Scientist: The target is a phage tail assembly chaperone from Variovorax.

Target sequence: MARLNLKPNPTFKAKVEIMQPGADSVEVEFVFKHRTRDEMDDFVKSLADMSLEDQVLAVACGWELVDPFNEENVKLLAQSYITAPAAIRDTYVRELIKARQKN

Starting minibinder: MSKEKRKSKAIALAAMYFFLMYKYFGEEGSRKESEKLLKKVDKESLEEFNKAKEEEKKNGIDAGLDKALDYFFKNQ

Here is the predicted structure of the unmutated complex.
């Protein structure tokens, strides 16, 4: 009998600070994908082989921008705000590690 | 920054993740994984890993993570 995951992986929301050239940074709320410990282990091992855009698509599935969250607009974000992909990934990693350490 | 340097930094970040899993959750296999990954990094990445490890030792996990992630963030 095949085992089915009848419940989608939960998501969580966190604010990412995105730097703007010559302007104040903005906080943008992202919808991030929850990962189990084993999934996170696999993800961090794969970072070396991923573009920054692919890293954003791997960790997030939504954002509080008027533009839809999709591959085209993630690429545009990465082109327009060169530090944003790393900020998104770093927020994701920090939130998952700190949630496990929080007591 | 070259492709090789970016790859070395990503491997060093993975090594830091596994080191923390060993230190804070007692996973002996994670210690070995961290050590294996560190053999693949360049000298600069190893130096930054060790600085982040010292920062974690002095000021706790948050400070160590900040140090490690700052290295990756600045040089991406």
């Amino acid at each position: 009998m095949a085992r089915l995951n009848l419940k989608p992986n939960p998501t969580f929301k966190a604010k990412v600070e995105i730097m703007q050239p010559g302007a104040d940074s903005v906080e943008v709320e992202f919808v991030f994908k929850h990962r189990t410990r084993d999934e996170m282990d696999d993800f961090v091992k794969s970072l070396a082989d991923m573009s920054l855009e692919d890293q954003v698509l791997a960790v997030a599935c939504g954002w509080e921008l008027v533009d839809p969250f999709n591959e085209e607009n993630v690429k545009l974000l990465a082109q327009s705000y060169i530090t944003a992909p790393a900020a998104i990934r770093d927020t994701y990693v920090r939130e998952l590690i700190k949630a496990r350490q929080k007591n | 920054m070259s492709k090789e340097k970016r790859k070395s930094k990503a491997i060093a970040l993975a090594a830091m993740y596994f080191f923390l899993m060993y230190k804070y959750f007692g996973e002996e296999g994670s210690r070995k994984e961290s050590e294996k990954l560190l053999k693949k990094v360049d000298k600069e990445s190893l130096e930054e890993f060790n600085k982040a490890k010292e920062e974690e030792k002095k000021n706790g996990i948050d400070a160590g993570l900040d140090k490690a992630l700052d290295y990756f963030f600045k040089n991406q």

None of these binders has been made or tested, so every structure and binding effect is a prediction.

The first step is F73N. Binder Phe73, in helix 4, rests against target Ala86 and Ala87. Does the mutation impair predicted binding?

Colleague: No, it improves it greatly, and this becomes the current lead. Asn73 hydrogen-bonds to target Arg89 and Asp90, so a small polar side chain probably suits this charged patch better than a ring does.

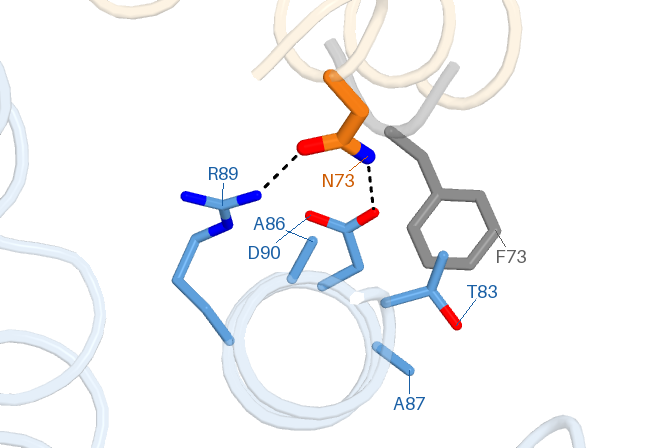
F73N near target Ala86, Ala87, Arg89 and Asp90, with the old side chain gray, the new one orange and target residues blue. Each close-up shows one of several predicted models, with close polar atoms joined by dashes; some don't hold up in repeat predictions, and the text doesn't count them.

Scientist: Binder Met21, in helix 1, touches target Ile97 and Arg100. Is predicted binding up, down or flat after M21W?

Colleague: Down. Trp21 keeps target Arg100 but trades Ile97 for Arg37, and binder Tyr17 loses its hydrogen bond to Arg100. The bulky ring may disturb its neighbors.

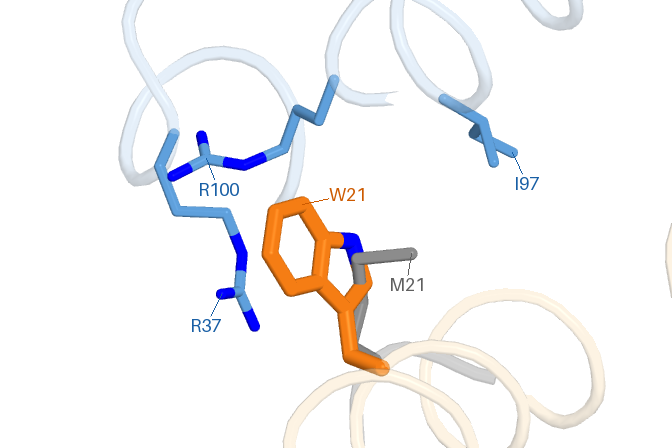
M21W with target Arg37, Ile97 and Arg100.

Scientist: Binder Lys7, in helix 1, lies against target Ala48 and forms a salt bridge with Asp49. If I order K7L, should I expect better or worse binding than the current lead?

Colleague: Far worse, by prediction. No reliable bound arrangement emerges. Leucine cannot pair with the acidic residue on this target loop, which may be part of the reason.

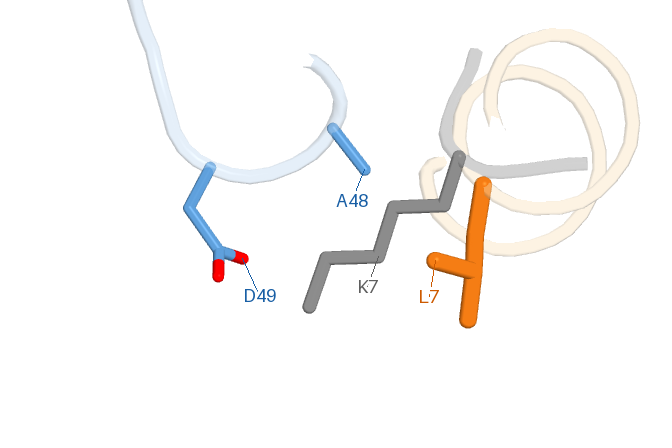
K7L with target Ala48 and Asp49.

Scientist: Binder Tyr17, in helix 1, contacts target Met40, Asp41, Val44 and Ile97, and hydrogen-bonds to Asp41 and Arg100. Does Y17V leave binding intact?

Colleague: No, predicted binding falls sharply, and the binder's placement becomes uncertain. Valine probably cannot span the two target helices, and it has no hydroxyl for those bonds.

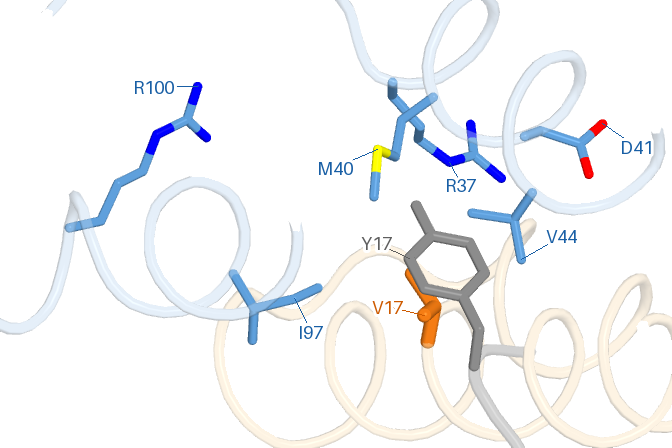
Y17V with target Met40, Asp41, Val44, Ile97 and Arg100.

Scientist: Next is K7I/E27L/L69F. Binder Lys7 meets target Ala48 and Asp49, the binder's loop residue Glu27 pairs with target Arg37 near Asp41, and its Leu69, in helix 4, touches target Asp90 and Arg94. Is this tolerated without loss of affinity?

Colleague: No, a large loss is predicted, with no dependable complex to inspect. Removing two salt bridges is a plausible cause, but the mutations' effects cannot be separated.

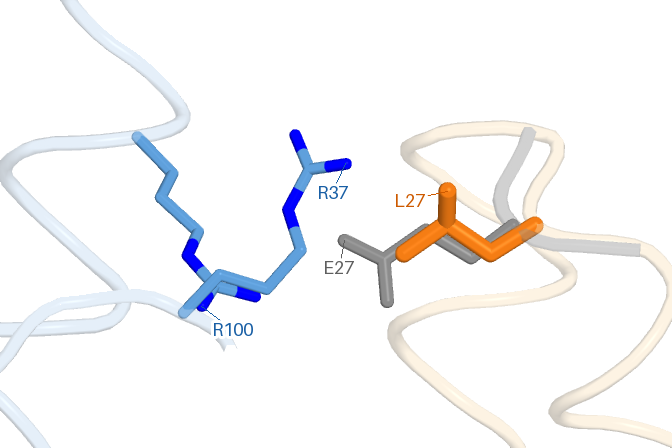
E27L laid onto the earlier design's pose, with target Arg37 and Arg100.

Scientist: Binder Asp66, in helix 4, forms a salt bridge with target Arg94. Does D66W impair binding?

Colleague: Yes, predicted binding is severely impaired. Trp66 still lies against that arginine but cannot balance its charge, suggesting that contact alone is a poor substitute for an acid here.

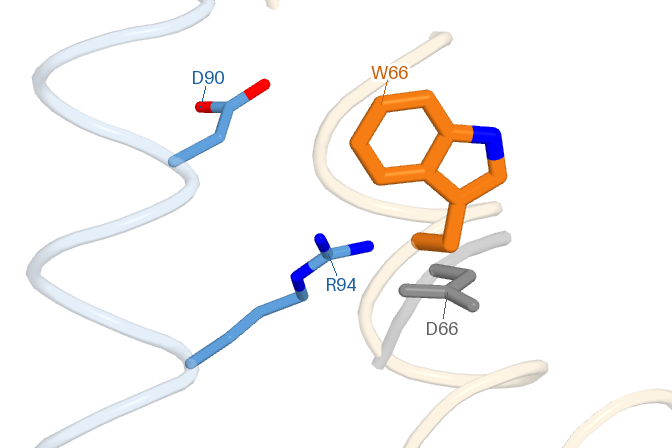
D66W with target Asp90 and Arg94.

Scientist: K7L/F18P changes binder Lys7, beside target Ala48 and Asp49, and binder Phe18, which covers target Asp41, Val44 and Lys45. Is binding up, down or flat?

Colleague: Far down in the prediction, with no trustworthy placement. Proline may distort the binder's helix 1, but K7L alone already does comparable harm, so this says little about position 18.

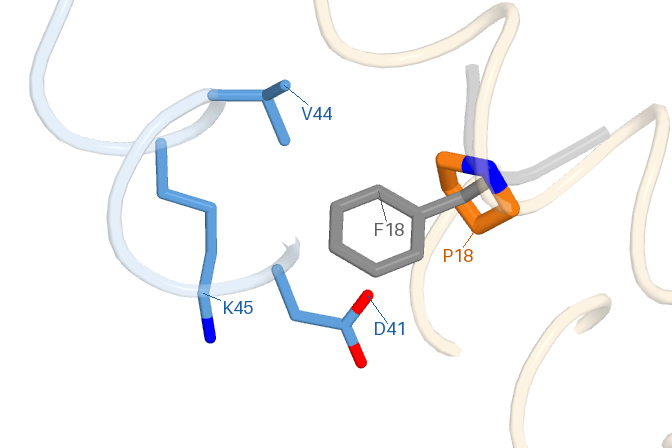
F18P laid onto the earlier design's pose, with target Asp41, Val44 and Lys45.

Scientist: Y17L replaces the binder tyrosine that reaches from target Met40, Asp41 and Val44 across to Ile97 and Arg100. Would I be ordering a better or worse binder?

Colleague: A much worse one is predicted, and where it would sit is unclear. Leucine is larger than valine, yet it too lacks the ring and hydroxyl that this site seems to need.

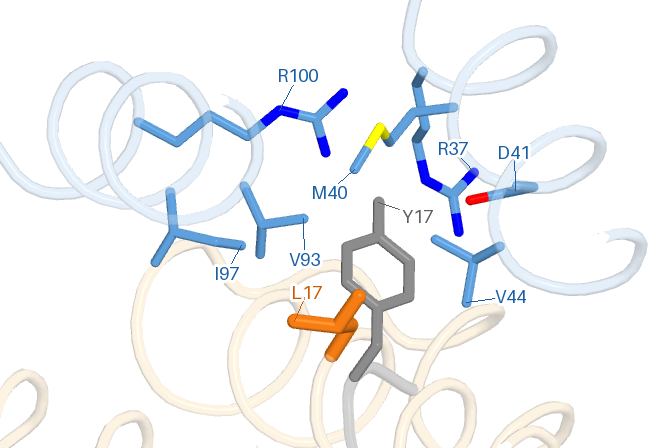
Y17L with target Met40, Asp41, Val44, Ile97 and Arg100.

Scientist: Binder Phe25, in helix 1, leans on target Arg100 and Gln101. Does F25Y leave binding intact?

Colleague: No, predicted binding weakens. Tyr25 keeps both contacts and adds hydrogen bonds to the target backbone at Ile97, Arg100 and Gln101. Binder Leu65 loses touch with target Val93, but the contacts don't clearly explain the drop.

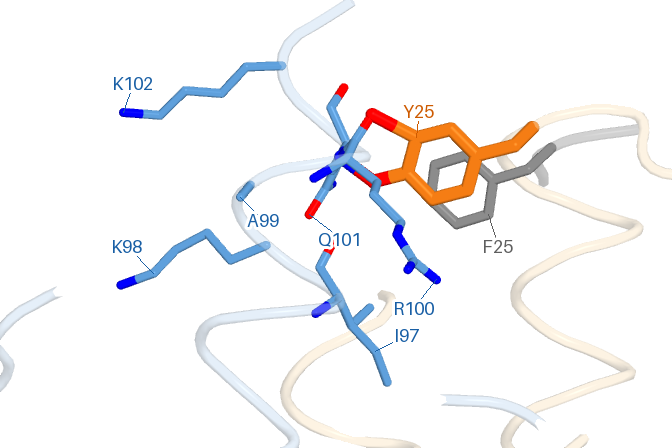
F25Y with target Ile97, Arg100 and Gln101.

Scientist: Y17L/F72L changes binder Tyr17, with its bonds to target Asp41 and Arg100, and binder Phe72, which meets target Arg89 from helix 4. Is the pair tolerated without losing affinity?

Colleague: No, predicted affinity drops steeply. Leu17 touches target Val44, Val93 and Ile97 but makes neither hydrogen bond, while Leu72 only grazes target Arg89. Y17L alone is damaging enough to account for this.

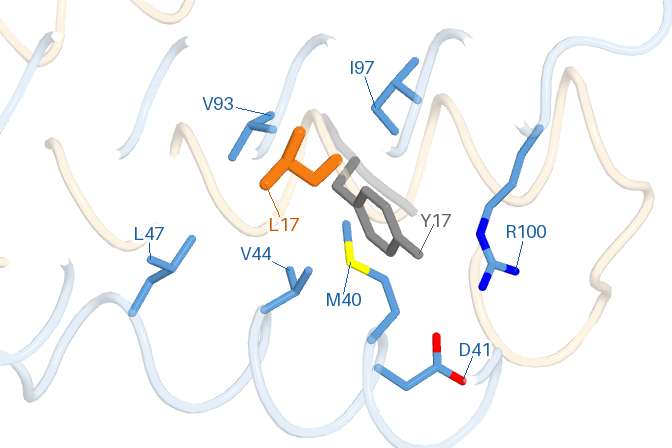
Y17L with target Asp41, Val44, Val93, Ile97 and Arg100.

Scientist: Now M21W/L65Y/F72E. Binder Met21 touches target Ile97 and Arg100; binder Leu65, in helix 4, sits against target Val93, Arg94 and Ile97; and binder Phe72 meets target Arg89. Does this impair binding?

Colleague: Yes, modelled binding is impaired. The binder shifts, Trp21 meets target Arg37 and Arg100, Tyr65 retains only Ile97, and Glu72 has no lasting partner. Binder Lys7 loses its salt bridge and Tyr17 its bond to target Arg100. M21W hurts by itself, so the other mutations are hard to judge.

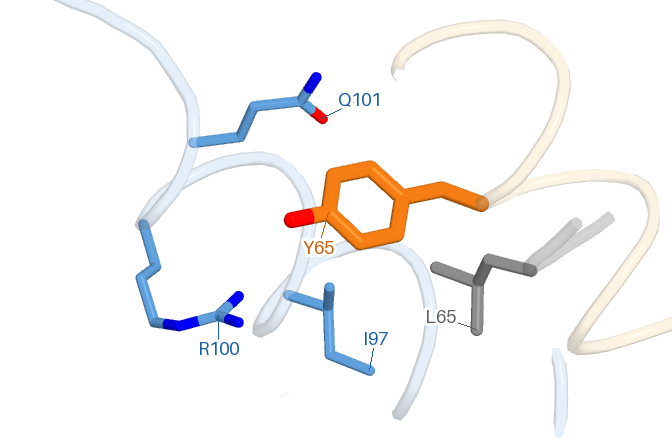
L65Y with target Ile97, Arg100 and Gln101, the old binder laid onto the new pose.

Scientist: Binder Tyr24, in helix 1, makes no consistent contact with the target. Up, down or flat after Y24I?

Colleague: Predicted binding is up, so Y24I joins F73N in the current lead. Ile24 reaches target Gln101, as does binder Ile61, while binder Phe25 lets go of it. Binder Met21 and Ser30 gain contacts with target Arg37. The smaller side chain may let this region settle more snugly.

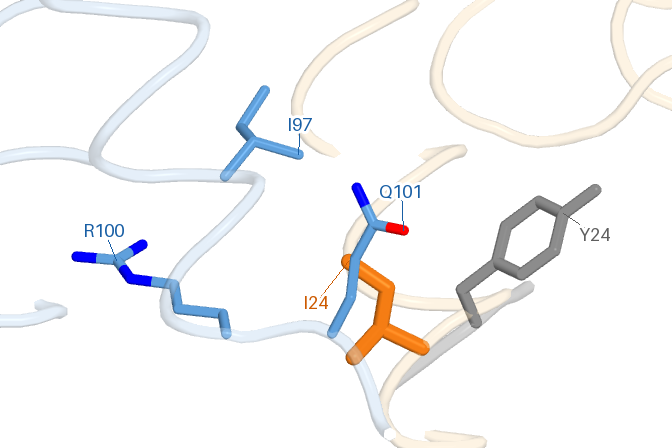
Y24I with target Ile97, Arg100 and Gln101.

Scientist: Binder Ser30, in helix 2, now hydrogen-bonds to target Arg37, and binder Phe72 still rests on target Arg89. I'm weighing an order for S30D/F72Q. Better or worse?

Colleague: Better; predicted binding improves, and both mutations carry forward. Asp30 forms a salt bridge with target Arg37, despite lying near the target's like-charged Asp41, and binder Glu27 gives up its own bridge. Gln72 only brushes target Arg89 and Asp90, and binder Asn73 loses its bond to that arginine. The new charge pair may help, as may removing the ring; neither is isolated.

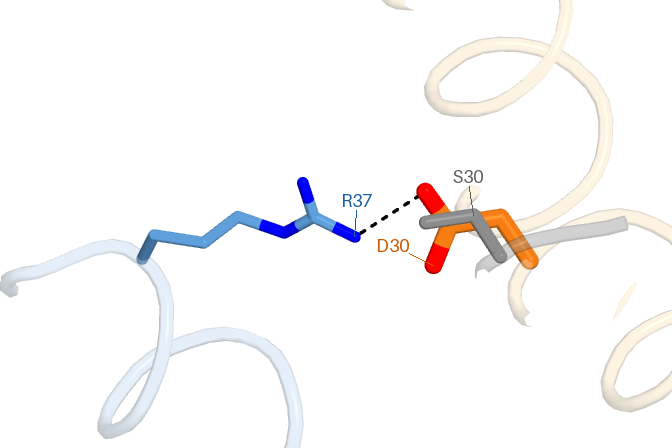
S30D with target Arg37.

Scientist: D62M/D66E/Q72L lies entirely in binder helix 4. Asp62 scarcely reaches target Lys98 and Gln101, Asp66 pairs with target Arg94, and Gln72 skims target Arg89 and Asp90. Is it tolerated without loss of affinity?

Colleague: Yes, predicted affinity even improves, making this the current lead. Met62 lies along target Arg94, Ile97 and Lys98. Glu66 keeps the salt bridge and adds packing against Arg94, while Leu72 contacts target Arg89. The binder's Lys7 and Asn73 also regain their links to target Asp49 and Arg89, respectively. Added packing with the charge pair preserved is a likely reason, though the credit belongs to the set.

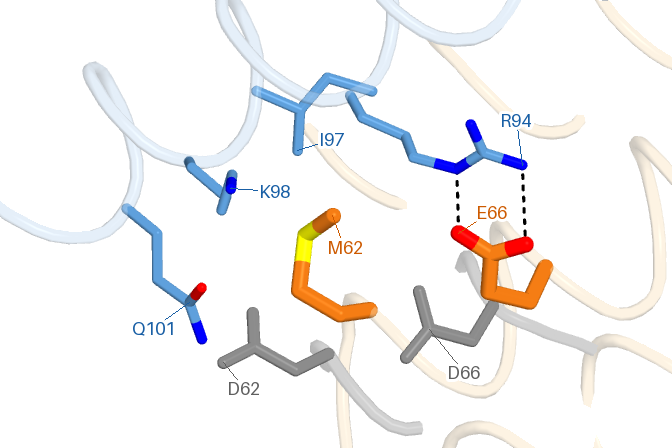
D62M/D66E with target Arg94, Ile97, Lys98 and Gln101.

Scientist: Gln76, at the binder's tail, makes only glancing contact with target Leu52 and Ala86. Does Q76R leave binding intact?

Colleague: Yes, predicted binding is essentially untouched, and the current lead keeps Gln76. Arg76 finds no stable partner, so this position probably contributes little.

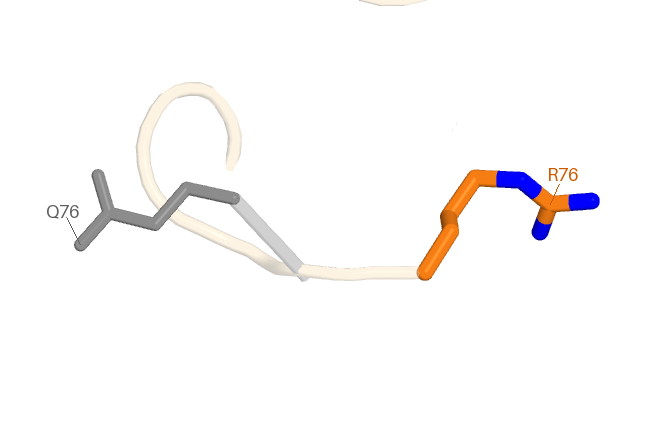
Q76R, with the old binder laid onto the new pose and no target residue close enough to draw.

Scientist: Binder Leu72 sits against target Arg89. Does L72F impair binding?

Colleague: Yes, predicted binding drops, so leucine stays. Phe72 touches the same arginine, and the contacts don't explain the difference.

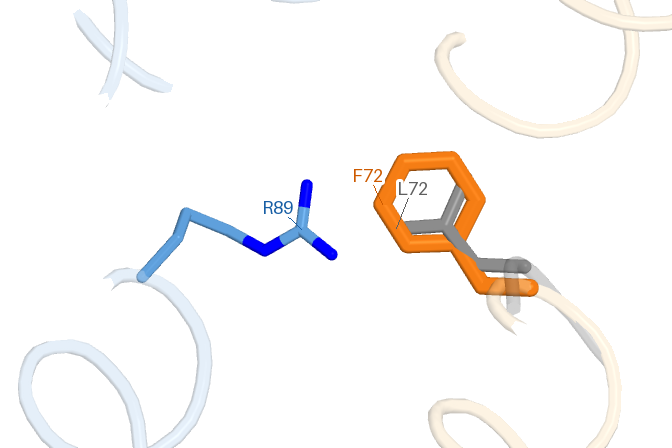
L72F with target Arg89.

Scientist: Which design is best overall?

Colleague: The one carrying Y24I/S30D/D62M/D66E/F72L/F73N, which is predicted to bind far better than the start.

Its sequence: MSKEKRKSKAIALAAMYFFLMYKIFGEEGDRKESEKLLKKVDKESLEEFNKAKEEEKKNGIMAGLEKALDYLNKNQ

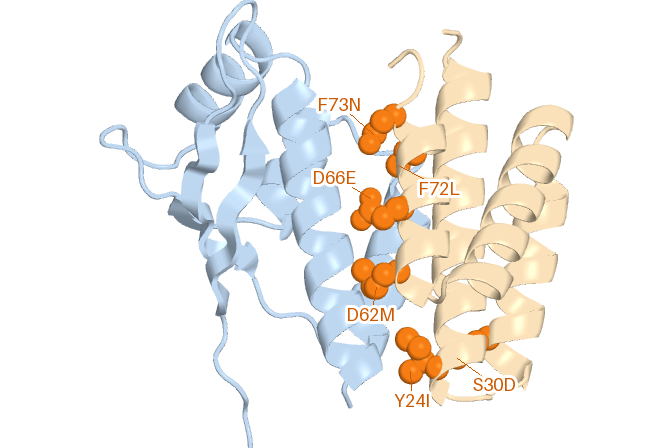
The final complex, with the target pale blue, the binder pale orange and side chains that differ from the start as orange spheres.

Scientist: What does this target want from a binder?

Colleague: The predictions favor a nonpolar center ringed by polar and charged partners. On binder helix 1, they favor Tyr17, which covers target Met40, Val44 and Ile97 while bonding to Asp41 and Arg100, and Lys7 beside target Asp49. Binder Met21, Ile24 and Phe25 supply nonpolar contact around target Arg100. Binder Ala10, Ala14 and Phe18 also line the interface, though no step isolates them.

On binder helix 4, they favor nonpolar Met62, Leu65, Leu69 and Leu72 along the target helix, an acid at 66 for target Arg94, and a small polar Asn73 for target Arg89 and Asp90. The best design also pairs binder Asp30 and Glu33 with target Arg37 and Lys45. Of these, only positions 66, 72 and 73 have support from single mutations.

The predictions argue against aliphatic replacements at binder positions 7 and 17, tryptophan at 21 or 66, tyrosine at 24 or 25, and phenylalanine at 72 or 73.